# Tuning a nanobody against a plasmid stabilization protein

The surface this nanobody covers is mostly helical, with a little strand along one edge. It belongs to a plasmid stabilization protein from Geobacteraceae, and it mixes hydrophobic side chains with polar and charged ones.

Target sequence: MNIRFLEPAQNELDDAFDWYEMEQSGLGHRFLAEIQSALKRITVFPDSCSVIAPGLRRCMTRKFPYILVYGVERDTVIVVAVAHMHRRPRYWQGR

Starting nanobody: QVQLVESGGGSVQAGGSLRLSCAASGSSISDYIMAWFRQAPGKGREGVAVIGDDTYYADAVKGRFTISQDNAKNTLYLQMNSLKPEDTAMYYCAADTIILSPRYPHFPELYEYWGQGTQVTVSS

Numbering runs sequentially along each chain, with no antibody scheme. The binder makes its contacts through its CDR3 loop, which stretches from the target's D14 and D18, across F17 and L32, to Q36 and K40.

All structures and outcomes here are computed, not measured. Each round makes substitutions in the incumbent, the best binder so far, and only a variant that beats it is carried forward.

## Round 1

The substitutions are I to V at position 98, I to F at 99, F to L at 107 and E to V at 109. Binder I98 rests against target I3, Q36, L39 and K40, while I99 has no steady partner. Binder F107 covers target F17, H29 and L32, and E109 hydrogen-bonds to that histidine.

The modelled interface improves, making this the incumbent. Binder V98 keeps the isoleucine's contacts, F99 adds none, and L107 and V109 touch only target H29. The contacts don't explain the gain.

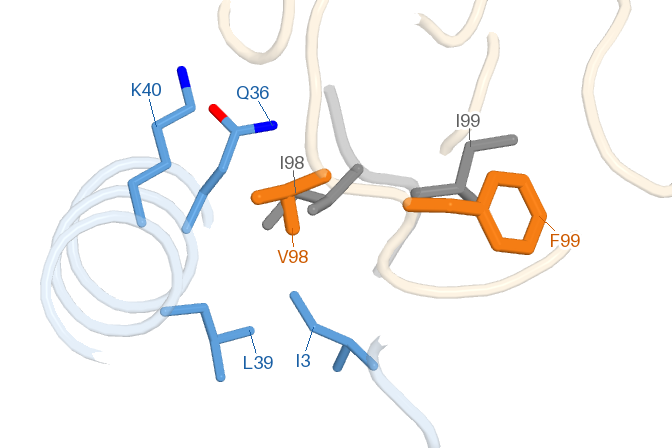
Substitutions I to V at 98 and I to F at 99 near target I3, Q36, L39 and K40, with old side chains gray, new ones orange and the target blue. Here and below, any dashes link polar atoms that lie close in one sampled model; a bond that most other predictions lack is treated as absent in the text.

## Round 2

Next come D to K at position 96, T to I at 97, L to M at 100 and L to Y at 110. Binder D96 bonds with target Q36 and K40, and T97 grazes that lysine. The leucines share target L32, with the first also reaching F5 and the second Q36.

Predicted affinity falls sharply. The binder docks differently, its K96 meeting target Q10 and its Y110 lying against F5, Q10, L13 and D14. A positive charge facing target K40 may help dislodge it.

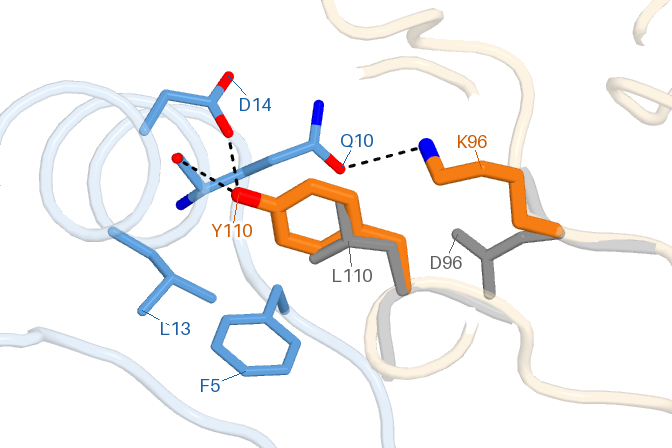
L to Y at 110 and D to K at 96 with target F5, Q10, L13 and D14, the old binder overlaid on the new pose.

## Round 3

This variant has G to R at position 52 in CDR2, V to I at 98, H to F at 106 and P to A at 108. Only binder V98 steadily touches the target, at I3, Q36, L39 and K40.

Predicted binding is weaker. Binder I98 loses target Q36, and Y104 loses its hold on target D14 and L32, although S101 and R103 pick up D14. The loop seems to shift, with no single cause identifiable.

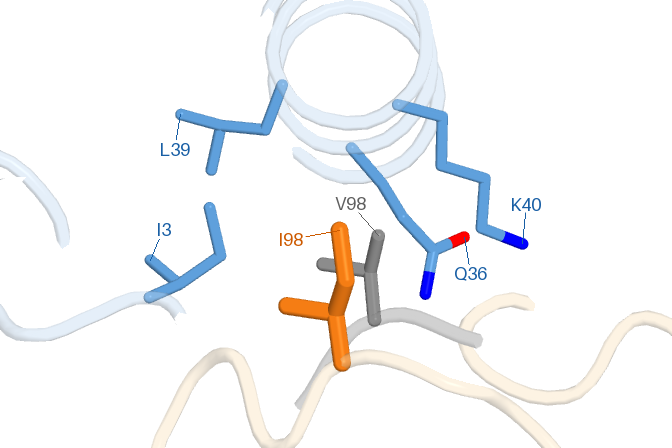
V to I at 98 beside target I3, Q36, L39 and K40.

## Round 4

The substitutions are P to V at position 105 and H to F at 106. Neither old residue has a lasting target contact.

The pair is predicted to improve binding and joins the incumbent. The new residues make no steady contacts either, so any benefit is presumably indirect, perhaps through loop shape.

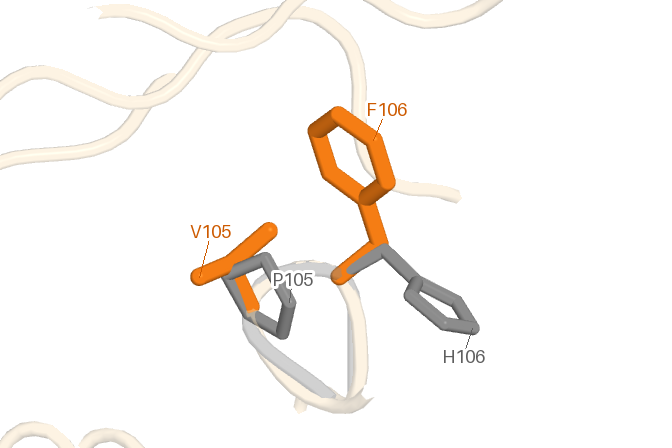
P to V at 105 and H to F at 106, with no target residue close enough to draw.

## Round 5

Here we have V to I at position 98, S to P at 101, Y to N at 104 and L to R at 110. Binder V98 sits by target L39, S101 brushes Q10, and L110 contacts L32 and Q36. Binder Y104 hydrogen-bonds to target D14 and leans on F17 and L32.

The modelled interface deteriorates badly. Binder N104 holds nothing, I98 moves to target H29, L32 and A33, R110 lies on F17 and L32, and P101 meets F5 and Q10. Losing two hydrophobic anchors probably lets the loop slide.

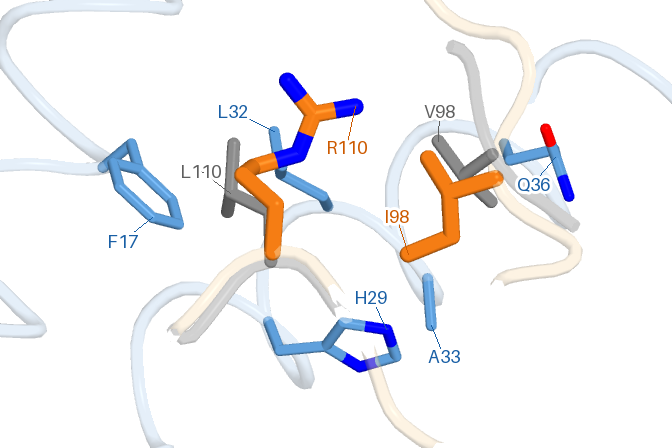
V to I at 98 and L to R at 110 with target F17, H29, L32, A33 and Q36, the old binder overlaid on the new pose.

## Round 6

This round combines G to R at position 52, D to E at 96, V to I at 98 and P to S at 108. Binder D96 and V98 both engage target Q36 and K40, while the other two have no steady partners.

Predicted affinity is about the same, so the incumbent stays. Binder E96 keeps the salt bridge to target K40 but not the hydrogen bond to Q36, and I98 loses target I3. Preserving charge and hydrophobicity appears sufficient here.

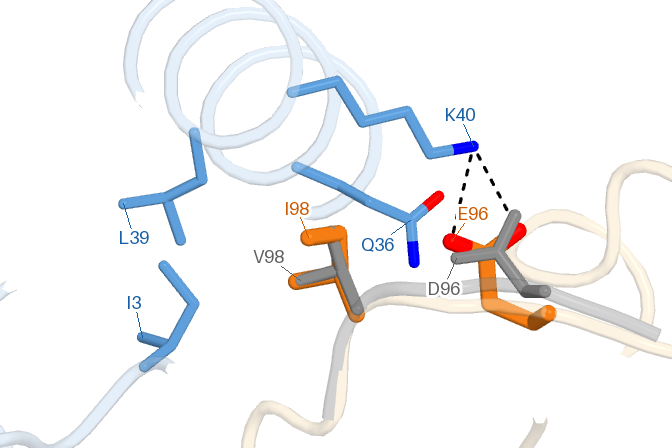
V to I at 98 and D to E at 96 near target I3, Q36, L39 and K40.

## Round 7

The substitutions are Y to V at position 104 and L to R at 110. Both old residues lie against target L32, and the tyrosine also engages D14 and F17.

The pair is expected to hurt greatly, and the binder can no longer be placed reliably. Valine lacks the tyrosine's reach and hydroxyl, and arginine brings charge to a hydrophobic spot. Either could be responsible.

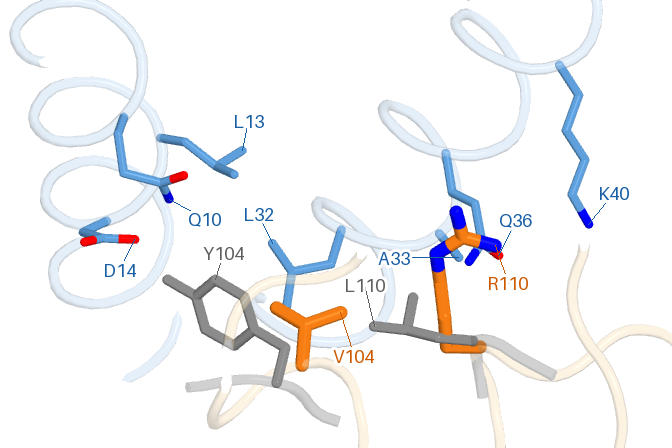
L to R at 110 and Y to V at 104, overlaid on the earlier pose near target D14, L32 and Q36.

## Round 8

Next are R to I at position 103, Y to I at 104, L to M at 107 and E to D at 112. Binder R103 and E112 form salt bridges with target D18 and K40, respectively. Binder Y104 bonds to target D14, and L107 touches H29.

Predicted binding is far weaker, with no trustworthy pose. The two isoleucines cannot make polar bonds to the target's aspartates, a plausible cause.

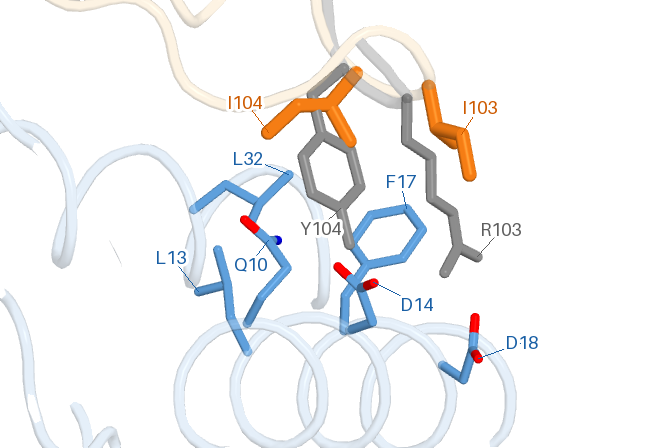
Y to I at 104 and R to I at 103, overlaid on the earlier pose near target D14, F17 and D18.

## Round 9

This variant pairs D to E at position 96 with Y to L at 104. The aspartate bonds with target Q36 and K40, and the tyrosine spans D14, F17 and L32.

Predicted affinity falls steeply, and the docking is uncertain. Binder E96 was tolerated in round 6, so suspicion rests on position 104, where hydrophobicity alone seems insufficient.

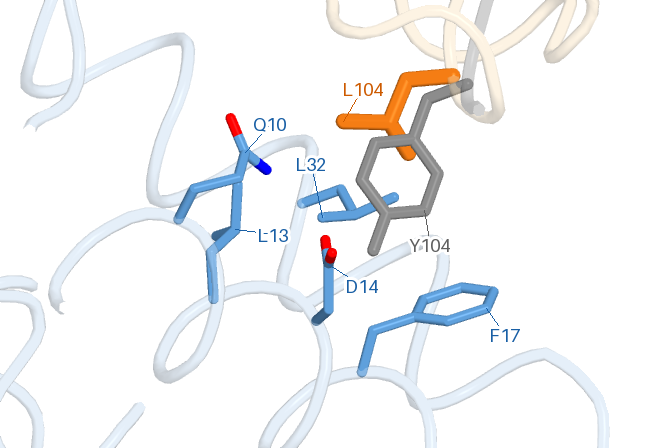
Y to L at 104, overlaid on the earlier pose near target D14, F17 and L32.

## Round 10

The substitutions are D to P at position 96, S to R at 101, Y to H at 104 and E to L at 112. Both binder acids pair with target K40, the serine skims Q10, and the tyrosine bonds to D14.

The set is predicted to impair binding severely, and no dependable complex emerges. Removing both partners of target K40 while shortening the ring at binder position 104 likely weakens both ends of the site.

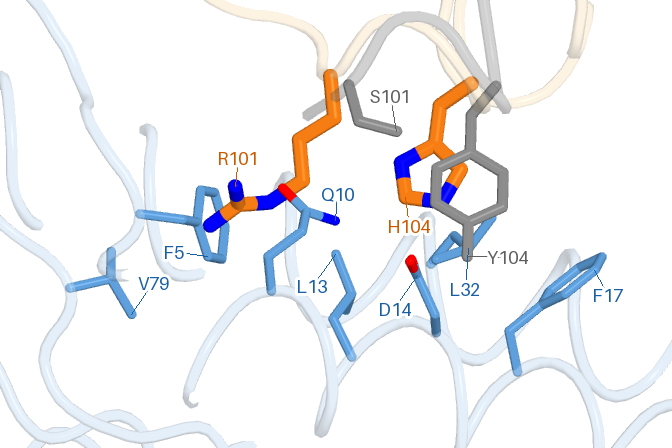
Y to H at 104 and S to R at 101, overlaid on the earlier pose near target Q10, D14 and F17.

## Round 11

Now come D to E at position 96, S to G at 101, L to F at 107 and V to E at 109, the last two restoring starting residues. Binder D96 bonds with target Q36 and K40, S101 grazes Q10, and L107 and V109 touch only H29.

Predicted binding is stronger, and this becomes the incumbent. Binder F107 again covers target F17, H29 and L32, E109 hydrogen-bonds to H29, and E96 keeps both of the aspartate's bonds. Binder L100 gains target L13 and a backbone hydrogen bond to Q10. The broader ring and a more flexible glycine may both contribute.

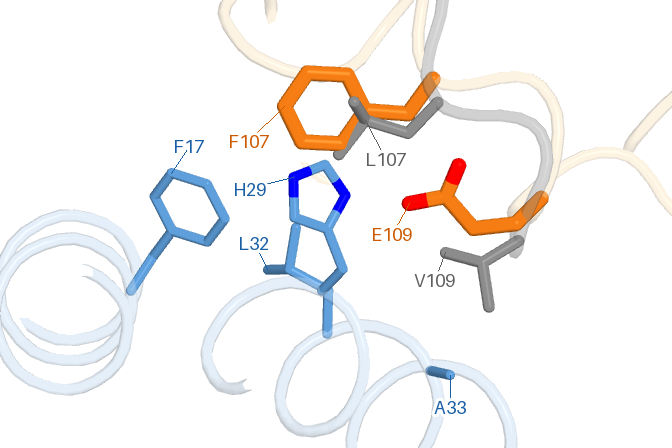
L to F at 107 and V to E at 109 beside target F17, H29, L32 and A33.

## Round 12

The substitutions are E to D at position 96 and E to G at 109. The first glutamate bonds with target Q36 and K40, the second with H29.

Predicted affinity hardly moves, leaving the incumbent in place. Binder D96 makes the same bonds, while G109 makes none. Either acid seems to serve at 96, and the hydrogen bond to target H29 looks dispensable.

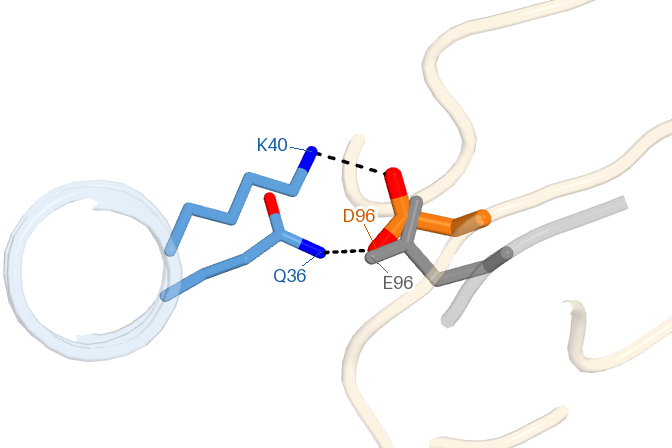
E to D at 96 beside target Q36 and K40.

## Round 13

This round brings E to G at position 96, G to S at 101, R to K at 103 and Y to W at 104. Binder E96 holds target Q36 and K40, G101 skims Q10, R103 pairs with D18, and Y104 bonds to D14.

The modelled interface deteriorates greatly. Binder S101 bonds to target Q10, K103 bridges D14 and D18, and W104 keeps the tyrosine's contacts while adding L13. However, binder G96 holds nothing and L100 loses its backbone bond. Those losses, or tryptophan's bulk, may outweigh the additions.

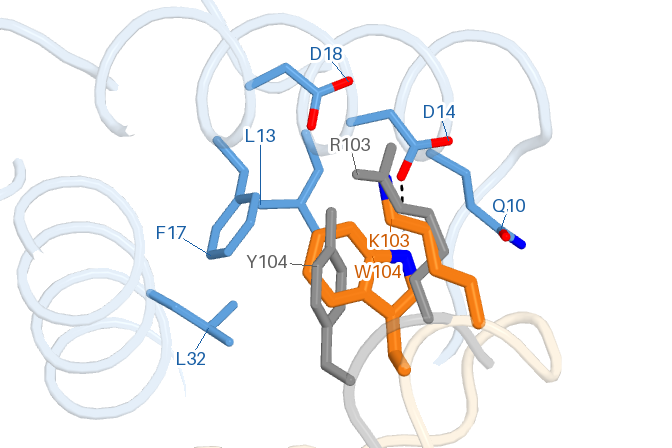
Y to W at 104 and R to K at 103 near target L13, D14, F17 and D18.

## Round 14

The substitutions are L to Y at position 100 and L to H at 110. The first leucine nestles among target F5, L13 and L32, and the second contacts L32 and Q36.

Predicted binding is much weaker. Binder Y100 leaves target F5 and bonds to the backbone of L32 and Q36, while H110 bonds to H29. Binder V98 loses target Q36 and F107 loses L32, suggesting that the polar rings disturb neighboring packing.

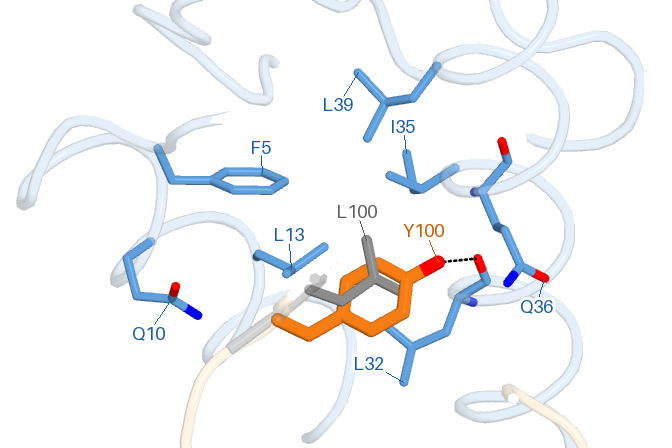
L to Y at 100 among target F5, L13, L32 and Q36.

## Round 15

Next are G to P at position 101 and E to T at 112. The glycine lightly contacts target Q10, and the glutamate forms a salt bridge with K40.

The pair is expected to hurt. Binder P101 settles against target F5, Q10 and L13, but L100 loses its backbone bond to Q10, and T112 offers target K40 only a hydrogen bond. A stiffer backbone or the missing charge could explain the decline.

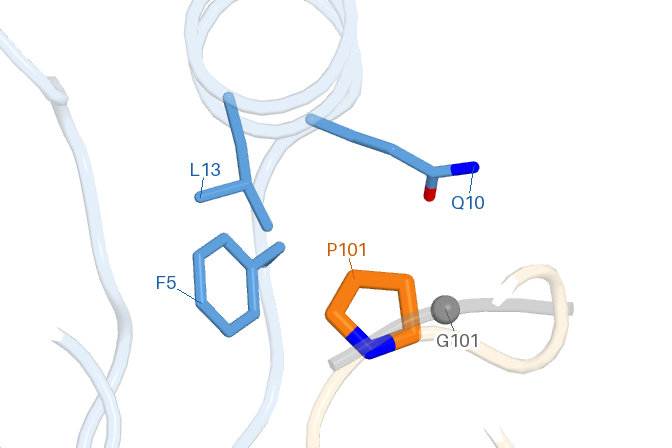
G to P at 101 beside target F5, Q10 and L13.

## Round 16

This variant has E to K at position 96 and V to A at 98. The glutamate bonds with target Q36 and K40, and the valine fits among I3, Q36, L39 and K40.

Predicted affinity falls. Binder K96 only brushes target Q36, and A98 scarcely reaches I3 and Q36. The reversed charge forfeits a salt bridge, and alanine is probably too small.

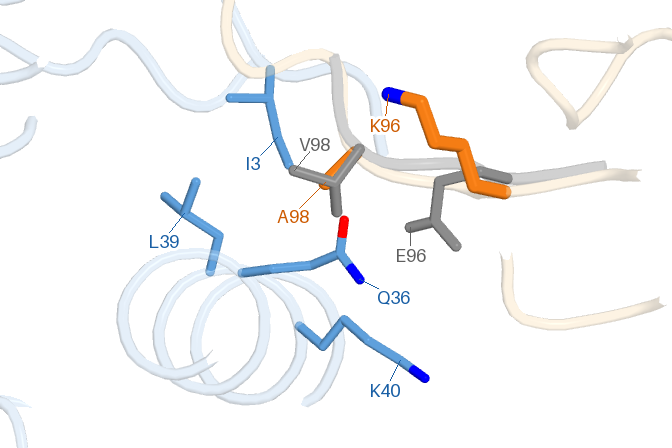
V to A at 98 and E to K at 96 near target I3, Q36, L39 and K40.

## Round 17

The substitutions are T to S at position 97, Y to V at 104, E to S at 109 and L to Y at 110. Binder T97 grazes target K40, Y104 spans D14, F17 and L32, E109 bonds to H29, and L110 contacts L32 and Q36.

The set is predicted to impair binding heavily. The serines roughly preserve the old interactions, but binder V104 retains only target L32, and Y110 only a backbone bond to Q36. Lost central packing is the likely cause.

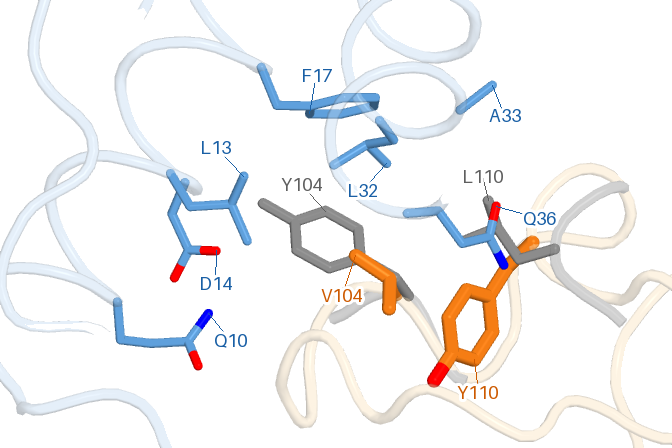
Y to V at 104 and L to Y at 110 near target D14, F17, L32 and Q36.

## Round 18

Here the changes are L to F at position 100 and E to K at 109. The leucine touches target F5, L13 and L32, and the glutamate bonds to H29.

Predicted affinity drops a long way. Binder F100 adds target I35 and Q36, but V98 loses Q36 and L39, and L110 loses its packing against Q36. Binder K109 abandons target H29. Since that contact looked dispensable in round 12, crowding by the ring or the new positive charge is the likelier problem.

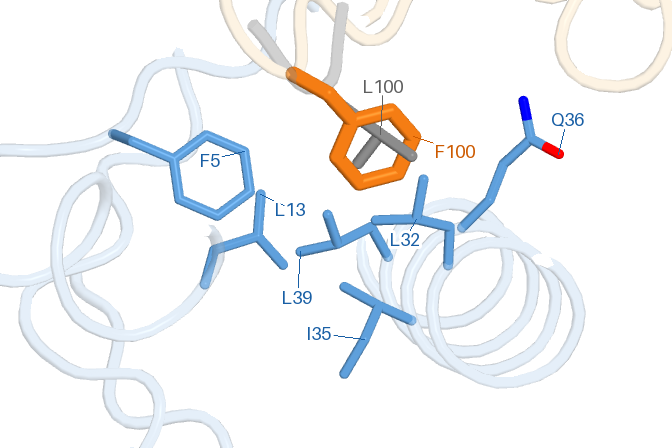
L to F at 100 among target F5, L13, L32, I35 and Q36.

## Round 19

The substitutions are Y to L at position 104 and F to D at 107. Both rings cover target F17 and L32, with the tyrosine also bonding to D14 and the phenylalanine touching H29.

The modelled interface deteriorates sharply. Binder L104 keeps target F17 and L32 but loses D14, while D107 engages only H29. Stripping both rings from this hydrophobic patch probably loosens the loop.

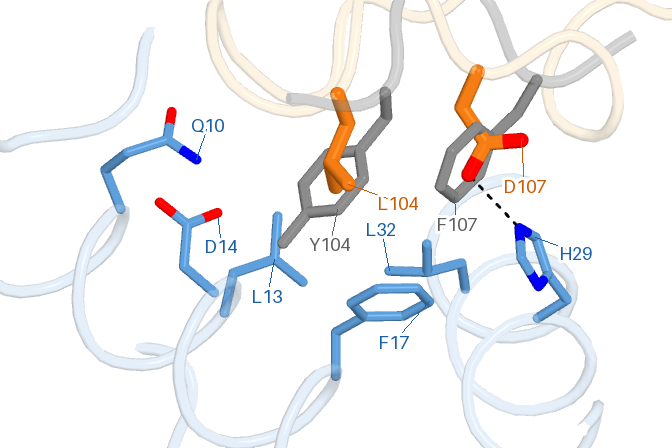
Y to L at 104 and F to D at 107 near target D14, F17, H29 and L32.

## What this target wants

The best design comes from round 11. Its predicted binding is far stronger than the starting nanobody's, and its interface is modelled with confidence. It differs from the start at E96, V98, F99, G101, V105 and F106.

Final sequence: QVQLVESGGGSVQAGGSLRLSCAASGSSISDYIMAWFRQAPGKGREGVAVIGDDTYYADAVKGRFTISQDNAKNTLYLQMNSLKPEDTAMYYCAAETVFLGPRYVFFPELYEYWGQGTQVTVSS

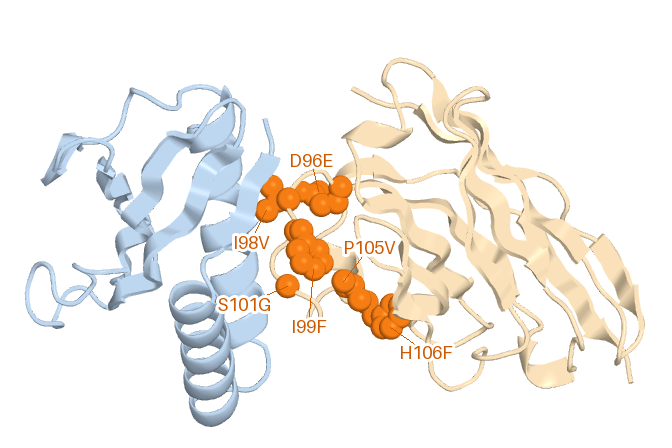
The final complex, target pale blue and binder pale orange, with side chains that differ from the start as orange spheres.

The predictions favor a hydrophobic center around target L32, built from binder L100, Y104, F107 and L110. Tyrosine suits 104, where it both covers target F17 and hydrogen-bonds to D14. Leucine suits 100 and 110. Every variant replacing one of these three fares far worse, though always alongside other substitutions. Position 107 appears to accept leucine, but phenylalanine covers more, and position 98 favors a branched hydrophobe such as valine against target I3 and L39.

At the edges, the predictions favor complementary charges: acids at binder 96 and 112 for target K40, and arginine at 103 for target D18. Position 109 looks more forgiving, though the variant with lysine there does poorly.

They argue against positive charge at 96, alanine at 98, aspartate at 107, and rings at 100 or 110, where a newcomer can make fresh contacts while its neighbors lose theirs.